Student: The target is a bacterial four helix bundle protein, with this sequence: MDILQEKAYAFALRIVRLSEYLNNEKKEFILSKKILDSGTNIGLLIEEGKQGENRPDFVQKYSVANKEAFKSNFLLRLLRDSKKVTRTQSASLLTDCEELQKLLITSLKTARKNE

The starting minibinder is: MKSKEELKKMTLAELKKYLREMMDKLDEYKDKAEEVIEYLKELKKIVDKHAKEDPQKYALAKYMVNELIEALRHEVKKKKEEEQ

Predicted complex (target, then binder):
């Protein structure tokens, strides 16, 4: 498993647990569902891209994974600014999310350069 | 902050409330993050013991103590990078 897959899975697990916290301790069900969906889709799409049979399928899946990572960033900032999580709580999550965004962008640049 | 003996006597409901209160005050701990991390490690031992015996029941408490530690470790790392 490469570094991108490992980090995406770790992030997804953190997001699953964040969703549980939002539901149970903050009674935030709507934004919880949205972040759960976007945050877990990153790793799912990376897995699908690795199983793809050609480069266009790989690029397509990683492009959508990158969109999910940007959506996750937006939702984490919204949770922070709406006071569902503190700035300190969200900072580590945002760092992880931004690292995934950078890794996906790098992977896409490499794949597109070789087209 | 509660003593080790007080922590050992807490019910799950009391423990979750305490952890939630600490989560809500996390921004206040930034200036003494290393000290609070050491306190949380002791709390983590208590929570992990319970979670070992009843993993499903204590999963959320385990998450909360781990996230408190992670959030503060992130602040310590960030501060060291700024002081380079």
């Amino acid at each position: 498993m490469d570094i991108l897959q490992e980090k995406a899975y770790a992030f997804a697990l953190r997001i699953v647990r964040l969703s549980e916290y939002l539901n149970n301790e903050k009674k935030e069900f709507i934004l919880s569902k949205k972040i759960l969906d976007s945050g877990t889709n990153i790793g799912l799409l990376i897995e699908e891209g690795k199983q793809g049979e050609n480069r266009p399928d790989f690029v397509q899946k990683y492009s959508v994974a990158n969109k999910e990572a940007f959506k996750s960033n937006f939702l984490l900032r919204l949770l922070r600014d709406s006071k569902k999580v503190t700035r300190t709580q969200s900072a580590s999550l945002l760092t992880d999310c931004e690292e995934l965004q950078k890794l996906l962008i790098t992977s896409l640049k490499t794949a597109r350069k070789n087209e | 902050m509660k003593s080790k003996e007080e922590l050992k006597k807490m019910t799950l409901a009391e423990l979750k409330k305490y952890l939630r209160e600490m989560m809500d005050k996390l921004d206040e701990y930034k200036d003494k993050a290393e000290e609070v991390i050491e306190y949380l490690k002791e709390l983590k031992k208590i929570v992990d013991k319970h979670a070992k015996e009843d993993p499903q029941k204590y999963a959320l408490a385990k998450y909360m103590v781990n996230e408190l530690i992670e959030a503060l470790r992130h602040e310590v790392k960030k501060k060291k990078e700024e002081e380079q």

Tutor: All structures and binding effects here are computed rather than measured.

Student: Does changing the binder's lysine 16 to phenylalanine disrupt association with the target?

Tutor: Yes, association is predicted to suffer. Either side chain, on helix 2, only grazes the target's Glu25, although the binder's Asp27 gains contacts with target Thr86 and Arg87. Lysine's positive charge may suit the nearby acid better, but the contacts give no clear explanation.

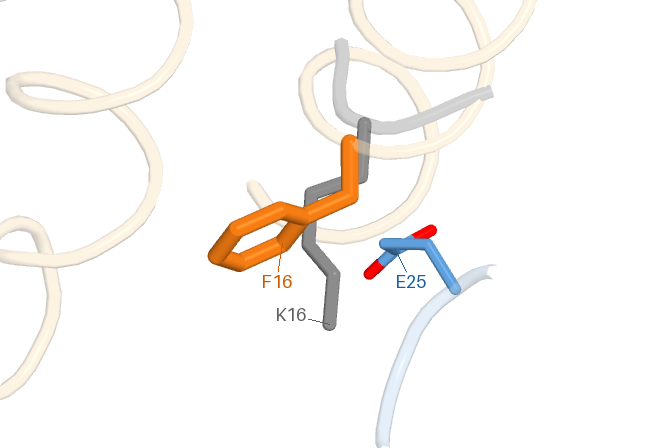
Lysine 16 to phenylalanine near target Glu25, with the old side chain gray, the new one orange and target residues blue. The close-ups each come from a single predicted structure, whose polar contacts are dashed; the text follows the consensus of the predictions, so the two can differ.

Student: What is your best estimate for tyrosine 63 to glutamate: stronger, weaker or preserved binding?

Tutor: Much weaker, by this estimate. Tyr63, on helix 4, rests against the target's Arg17 and Tyr21. With glutamate, no reliable bound arrangement emerges, which suggests that an acid cannot replace the ring's broad surface, even beside an arginine.

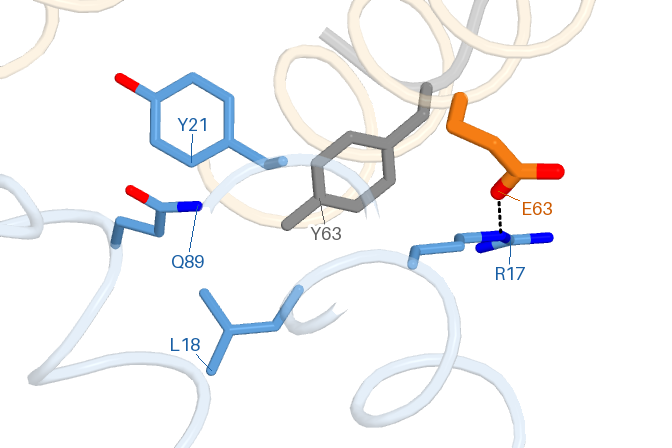
Tyrosine 63 to glutamate, with target Arg17, Leu18, Tyr21 and Gln89.

Student: Would alanine 71 to arginine be worth keeping?

Tutor: No, predicted binding declines. Ala71, on helix 4, fits against the target's Thr88. Arginine instead reaches target Gln89 and Ser92 and brings its positive charge near target Arg14. The binder's Glu70 and His74 also lose their contacts with Ser92, so repulsion and crowding are both plausible causes.

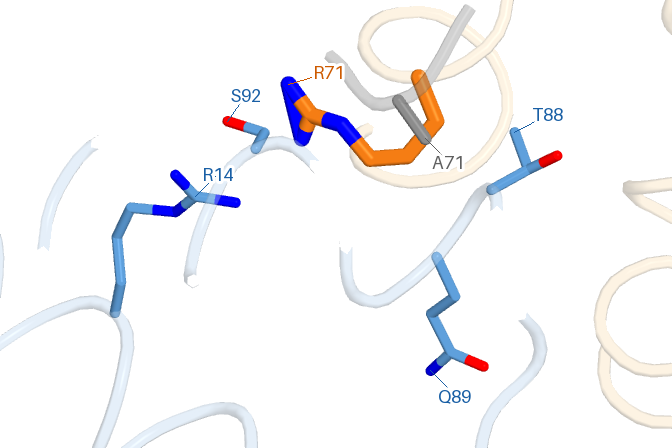
Alanine 71 to arginine, with target Arg14, Thr88, Gln89 and Ser92.

Student: What does aspartate 24 to glycine do to affinity?

Tutor: It lowers predicted affinity sharply. Asp24, on helix 2, forms a salt bridge with the target's Lys26, whereas glycine makes no lasting contact. Losing that charge pair probably matters, and glycine's flexibility may also loosen the helix.

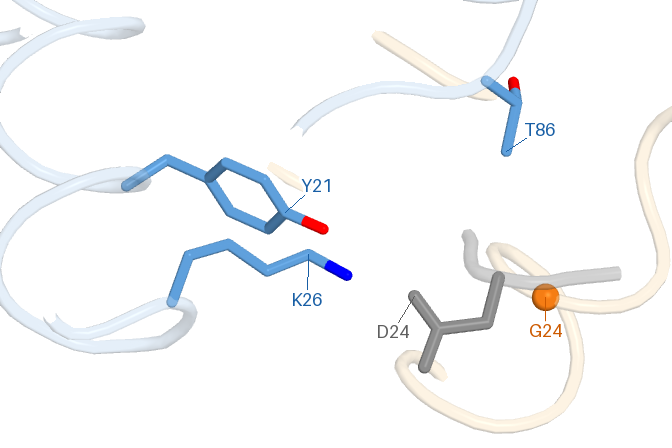
Aspartate 24 to glycine, with target Tyr21, Lys26 and Thr86.

Student: Does glutamate 42 to threonine hurt binding?

Tutor: No, modelled binding is essentially unchanged. This position is on helix 3, and neither side chain engages the target. The baseline is still the starting design.

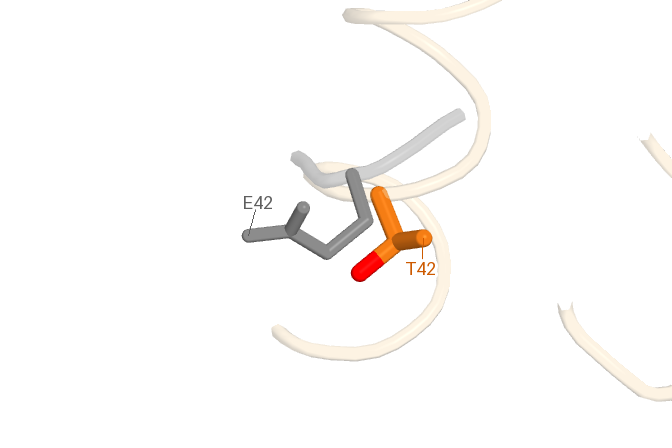
Glutamate 42 to threonine, with no target residue close enough to draw.

Student: Does tyrosine 63 to arginine disrupt association?

Tutor: Yes, severely, in the prediction. The design has no dependable placement on the target. Arginine has a flat end, but it seems a poor stand-in for the ring against target Tyr21, and it would put a positive charge near target Arg17.

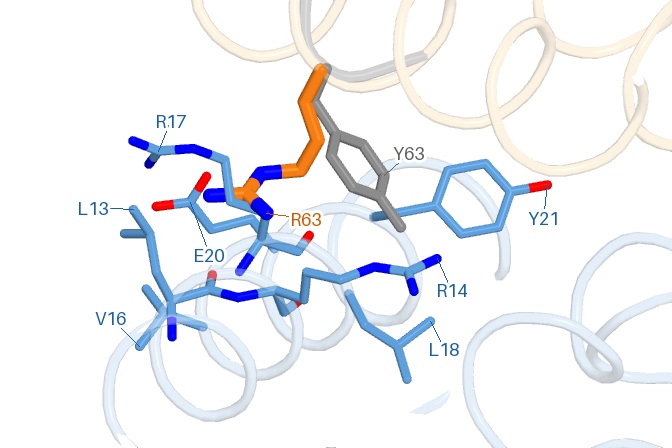
Tyrosine 63 to arginine, laid onto the earlier design's pose, with target residues including Arg14, Arg17 and Tyr21.

Student: Would you estimate that tyrosine 63 to lysine strengthens, weakens or preserves binding?

Tutor: It weakens it greatly, by this estimate, and again the bound arrangement is uncertain. Since both signs of charge fare badly, the likely shared problem is losing the ring that covers the target's Arg17 and Tyr21.

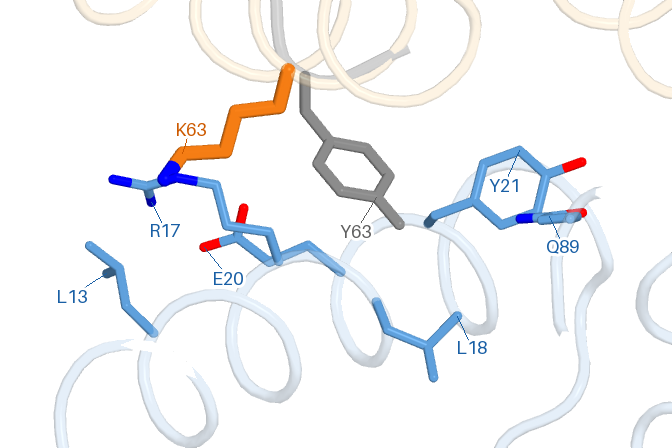
Tyrosine 63 to lysine, laid onto the earlier design's pose, with target residues including Arg17, Leu18 and Tyr21.

Student: If lysine 30 to serine were adopted, would it be worth keeping?

Tutor: Yes, predicted binding improves. Lys30, on helix 2, leans on the target's Thr88, while serine only brushes Arg87 and Thr88. The binder's Asp27 now lies against target Arg87 and hydrogen bonds to its backbone. Removing a long, positive side chain may let that arginine settle closer. This design becomes the baseline.

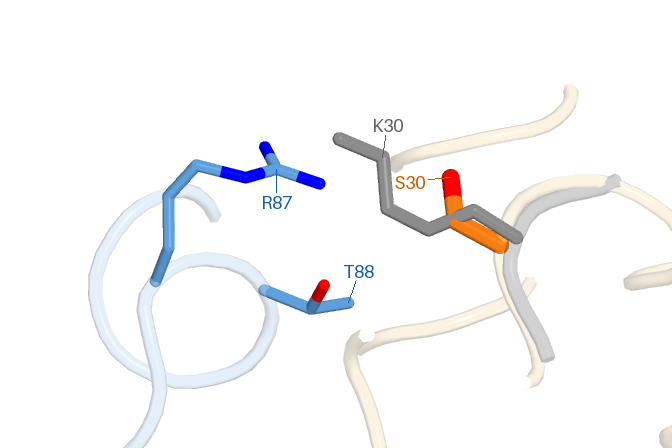
Lysine 30 to serine, with target Arg87 and Thr88.

Student: How does glutamate 70 to isoleucine affect affinity?

Tutor: It raises computed affinity. Glu70, on helix 4, hydrogen bonds to the target's Ser92, whereas isoleucine only skims Arg14 and Ser92. The binder's Leu60 also loses touch with target Asn24. These contacts don't explain the gain, though an exposed hydrogen bond can be worth little when water competes for it. Ile70 joins Ser30 in the baseline.

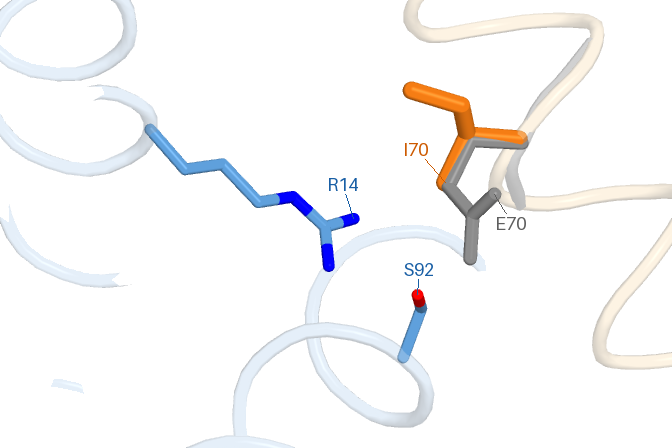
Glutamate 70 to isoleucine, with target Arg14 and Ser92.

Student: Does tyrosine 63 to leucine hurt binding?

Tutor: Yes, it is predicted to hurt badly. In this baseline, Tyr63 hydrogen bonds to the target's Gln89 as well as covering Arg17 and Tyr21. Leucine keeps only the Arg17 contact, so being hydrophobic is apparently not enough without tyrosine's shape and reach.

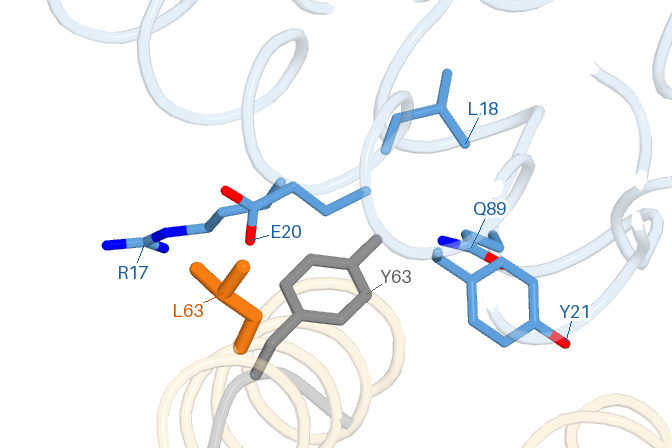
Tyrosine 63 to leucine, with target residues including Arg17, Tyr21 and Gln89.

Student: Is association disrupted by leucine 72 to histidine?

Tutor: Yes, modelled association is heavily disrupted. Leu72, on helix 4, has only a glancing contact with the target's Thr88, and histidine has no persistent one. That hardly accounts for so large a drop. Perhaps leucine supports the binder's own fold in a way that a polar ring cannot.

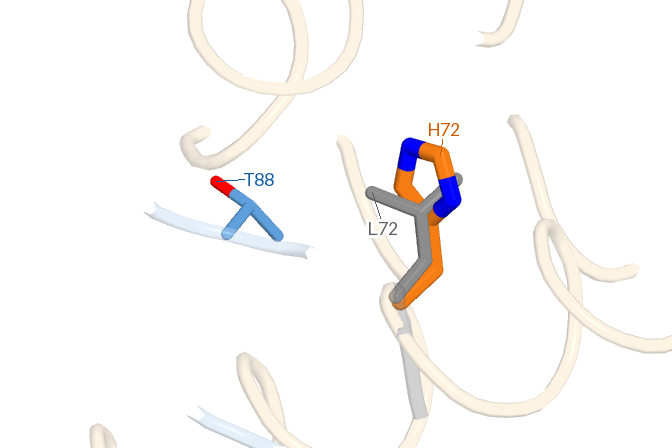
Leucine 72 to histidine, with target Thr88.

Student: What is your best estimate of binding with methionine 64 to isoleucine?

Tutor: It strengthens, by this estimate. Met64, on helix 4, touches the target's Tyr21 and Glu25, and isoleucine keeps only Tyr21. Elsewhere, the binder's Glu67 gains packing against target Arg14, while its Arg20 and Leu26 lose some against target Glu25 and Thr86, respectively. A compact, less flexible hydrophobic side chain may sit better on the Tyr21 ring. The baseline now carries Ile64 too.

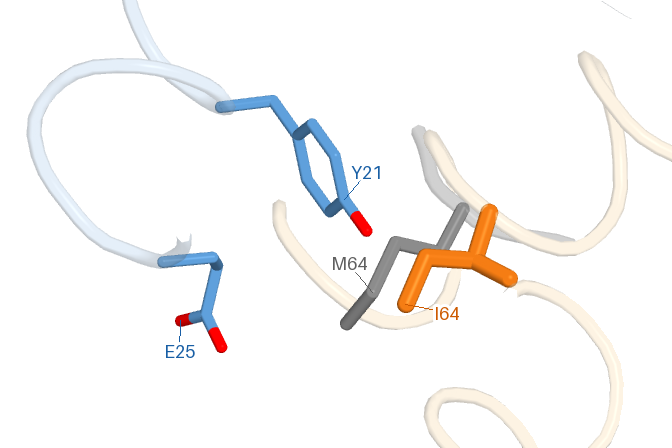
Methionine 64 to isoleucine, with target Tyr21 and Glu25.

Student: Would leucine 26 to isoleucine be worth adopting?

Tutor: Not especially; predicted binding barely changes. On helix 2, leucine meets the target's Thr88 and Gln89, and isoleucine meets Thr86 and Thr88, while the binder's Met23 slips off target Tyr21. Either hydrophobic shape seems to serve, and the baseline keeps leucine.

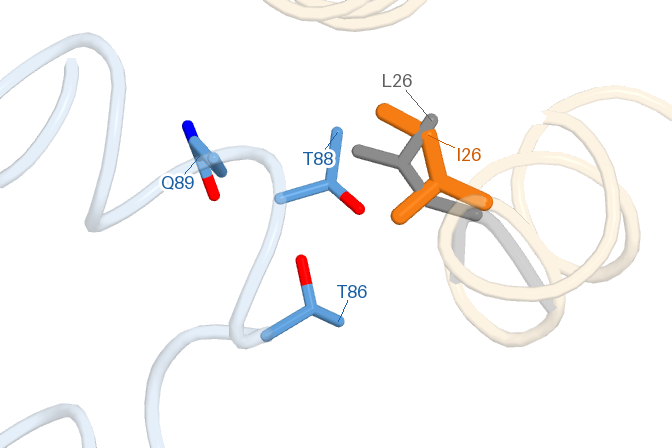
Leucine 26 to isoleucine, with target Thr86, Thr88 and Gln89.

Student: What does tyrosine 63 to histidine do to affinity?

Tutor: It lowers expected affinity a great deal. Tyr63 now spans the target's Arg17, Leu18 and Tyr21 and hydrogen bonds to Gln89, but histidine retains only Arg17. Despite some new contacts elsewhere, the binder's Leu60 leaves target Tyr21, and its Glu67 loses a hydrogen bond to target Gln89. A smaller, more polar ring apparently cannot fill this site.

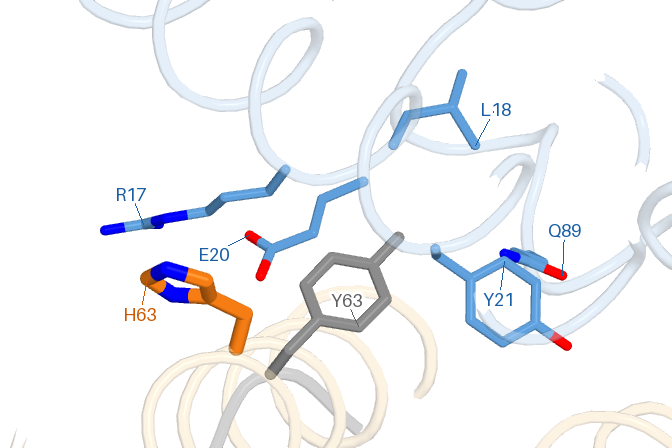
Tyrosine 63 to histidine, with target residues including Arg17, Leu18, Tyr21 and Gln89.

Student: Does glutamate 75 to isoleucine hurt binding?

Tutor: Yes, the prediction is that it hurts. In the baseline, Glu75, on helix 4, lies against the target's Thr88 and forms a salt bridge with Arg87. Isoleucine keeps the packing but cannot pair with the charge. The binder's His74 also trades its hydrogen bond to target Thr95 for one to Ser92.

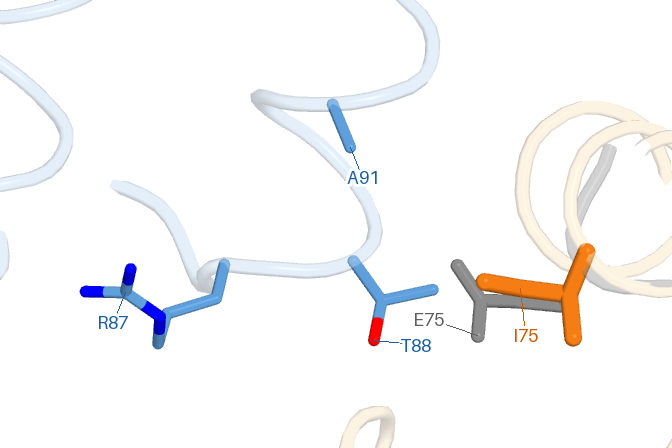
Glutamate 75 to isoleucine, with target Arg87, Thr88 and Ala91.

Student: Does glutamate 75 to methionine disrupt association?

Tutor: Yes, computed association weakens. Methionine also holds on to the target's Thr88 and gives up the salt bridge with Arg87, this time with no other contact changes. That points to the missing negative charge as the cost in both substitutions.

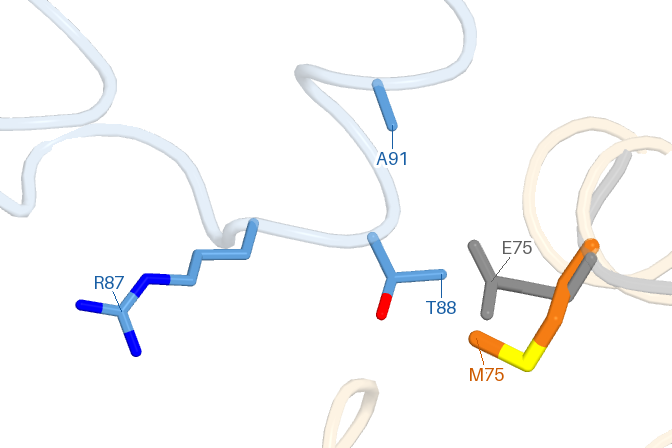
Glutamate 75 to methionine, with target Arg87, Thr88 and Ala91.

Student: Which design is best overall?

Tutor: The one combining lysine 30 to serine, glutamate 70 to isoleucine and methionine 64 to isoleucine. It is predicted to bind far better than the starting design, with a confidently modelled interface. Its sequence is: MKSKEELKKMTLAELKKYLREMMDKLDEYSDKAEEVIEYLKELKKIVDKHAKEDPQKYALAKYIVNELIIALRHEVKKKKEEEQ

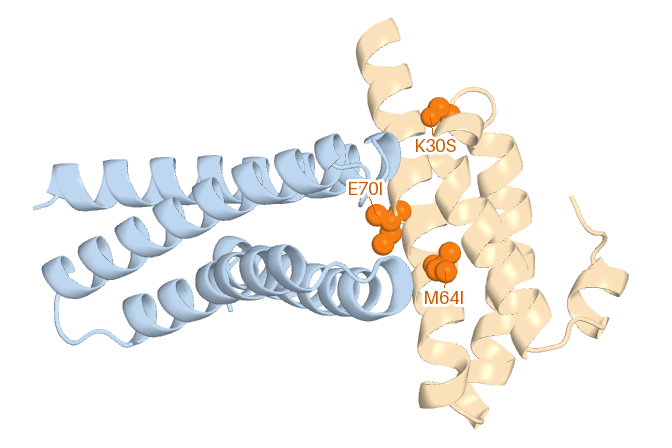
The whole final complex, with the target pale blue, the binder pale orange and the side chains that differ from the start as orange spheres.

Student: What does this target want from a binder?

Tutor: The predictions favor a hydrophobic patch over the target's Tyr21, with acids placed to meet its positive residues. On the binder, that means tyrosine at 63, reaching target Arg17, Leu18, Tyr21 and Gln89, and isoleucine at 64. Asp24 pairs with target Lys26, and Glu75 with target Arg87. Around the target's Thr88, the binder does best with small residues at 30 and 71 and either leucine or isoleucine at 26. Isoleucine is preferred to glutamate at 70, and Lys16 and Leu72 are worth retaining despite their faint contacts.

Other binder residues contribute contacts, though no substitution tests them. Met23 and Leu60 flank target Tyr21, Arg20 pairs with target Glu25, and Glu67 with target Arg14. Asp27 and His74 hydrogen bond to target Thr88 and Thr95, respectively.

The predictions argue against charged or smaller replacements for the binder's Tyr63, against removing the acids at 24 and 75, and against a bulky positive side chain at 71, near the target's Arg14.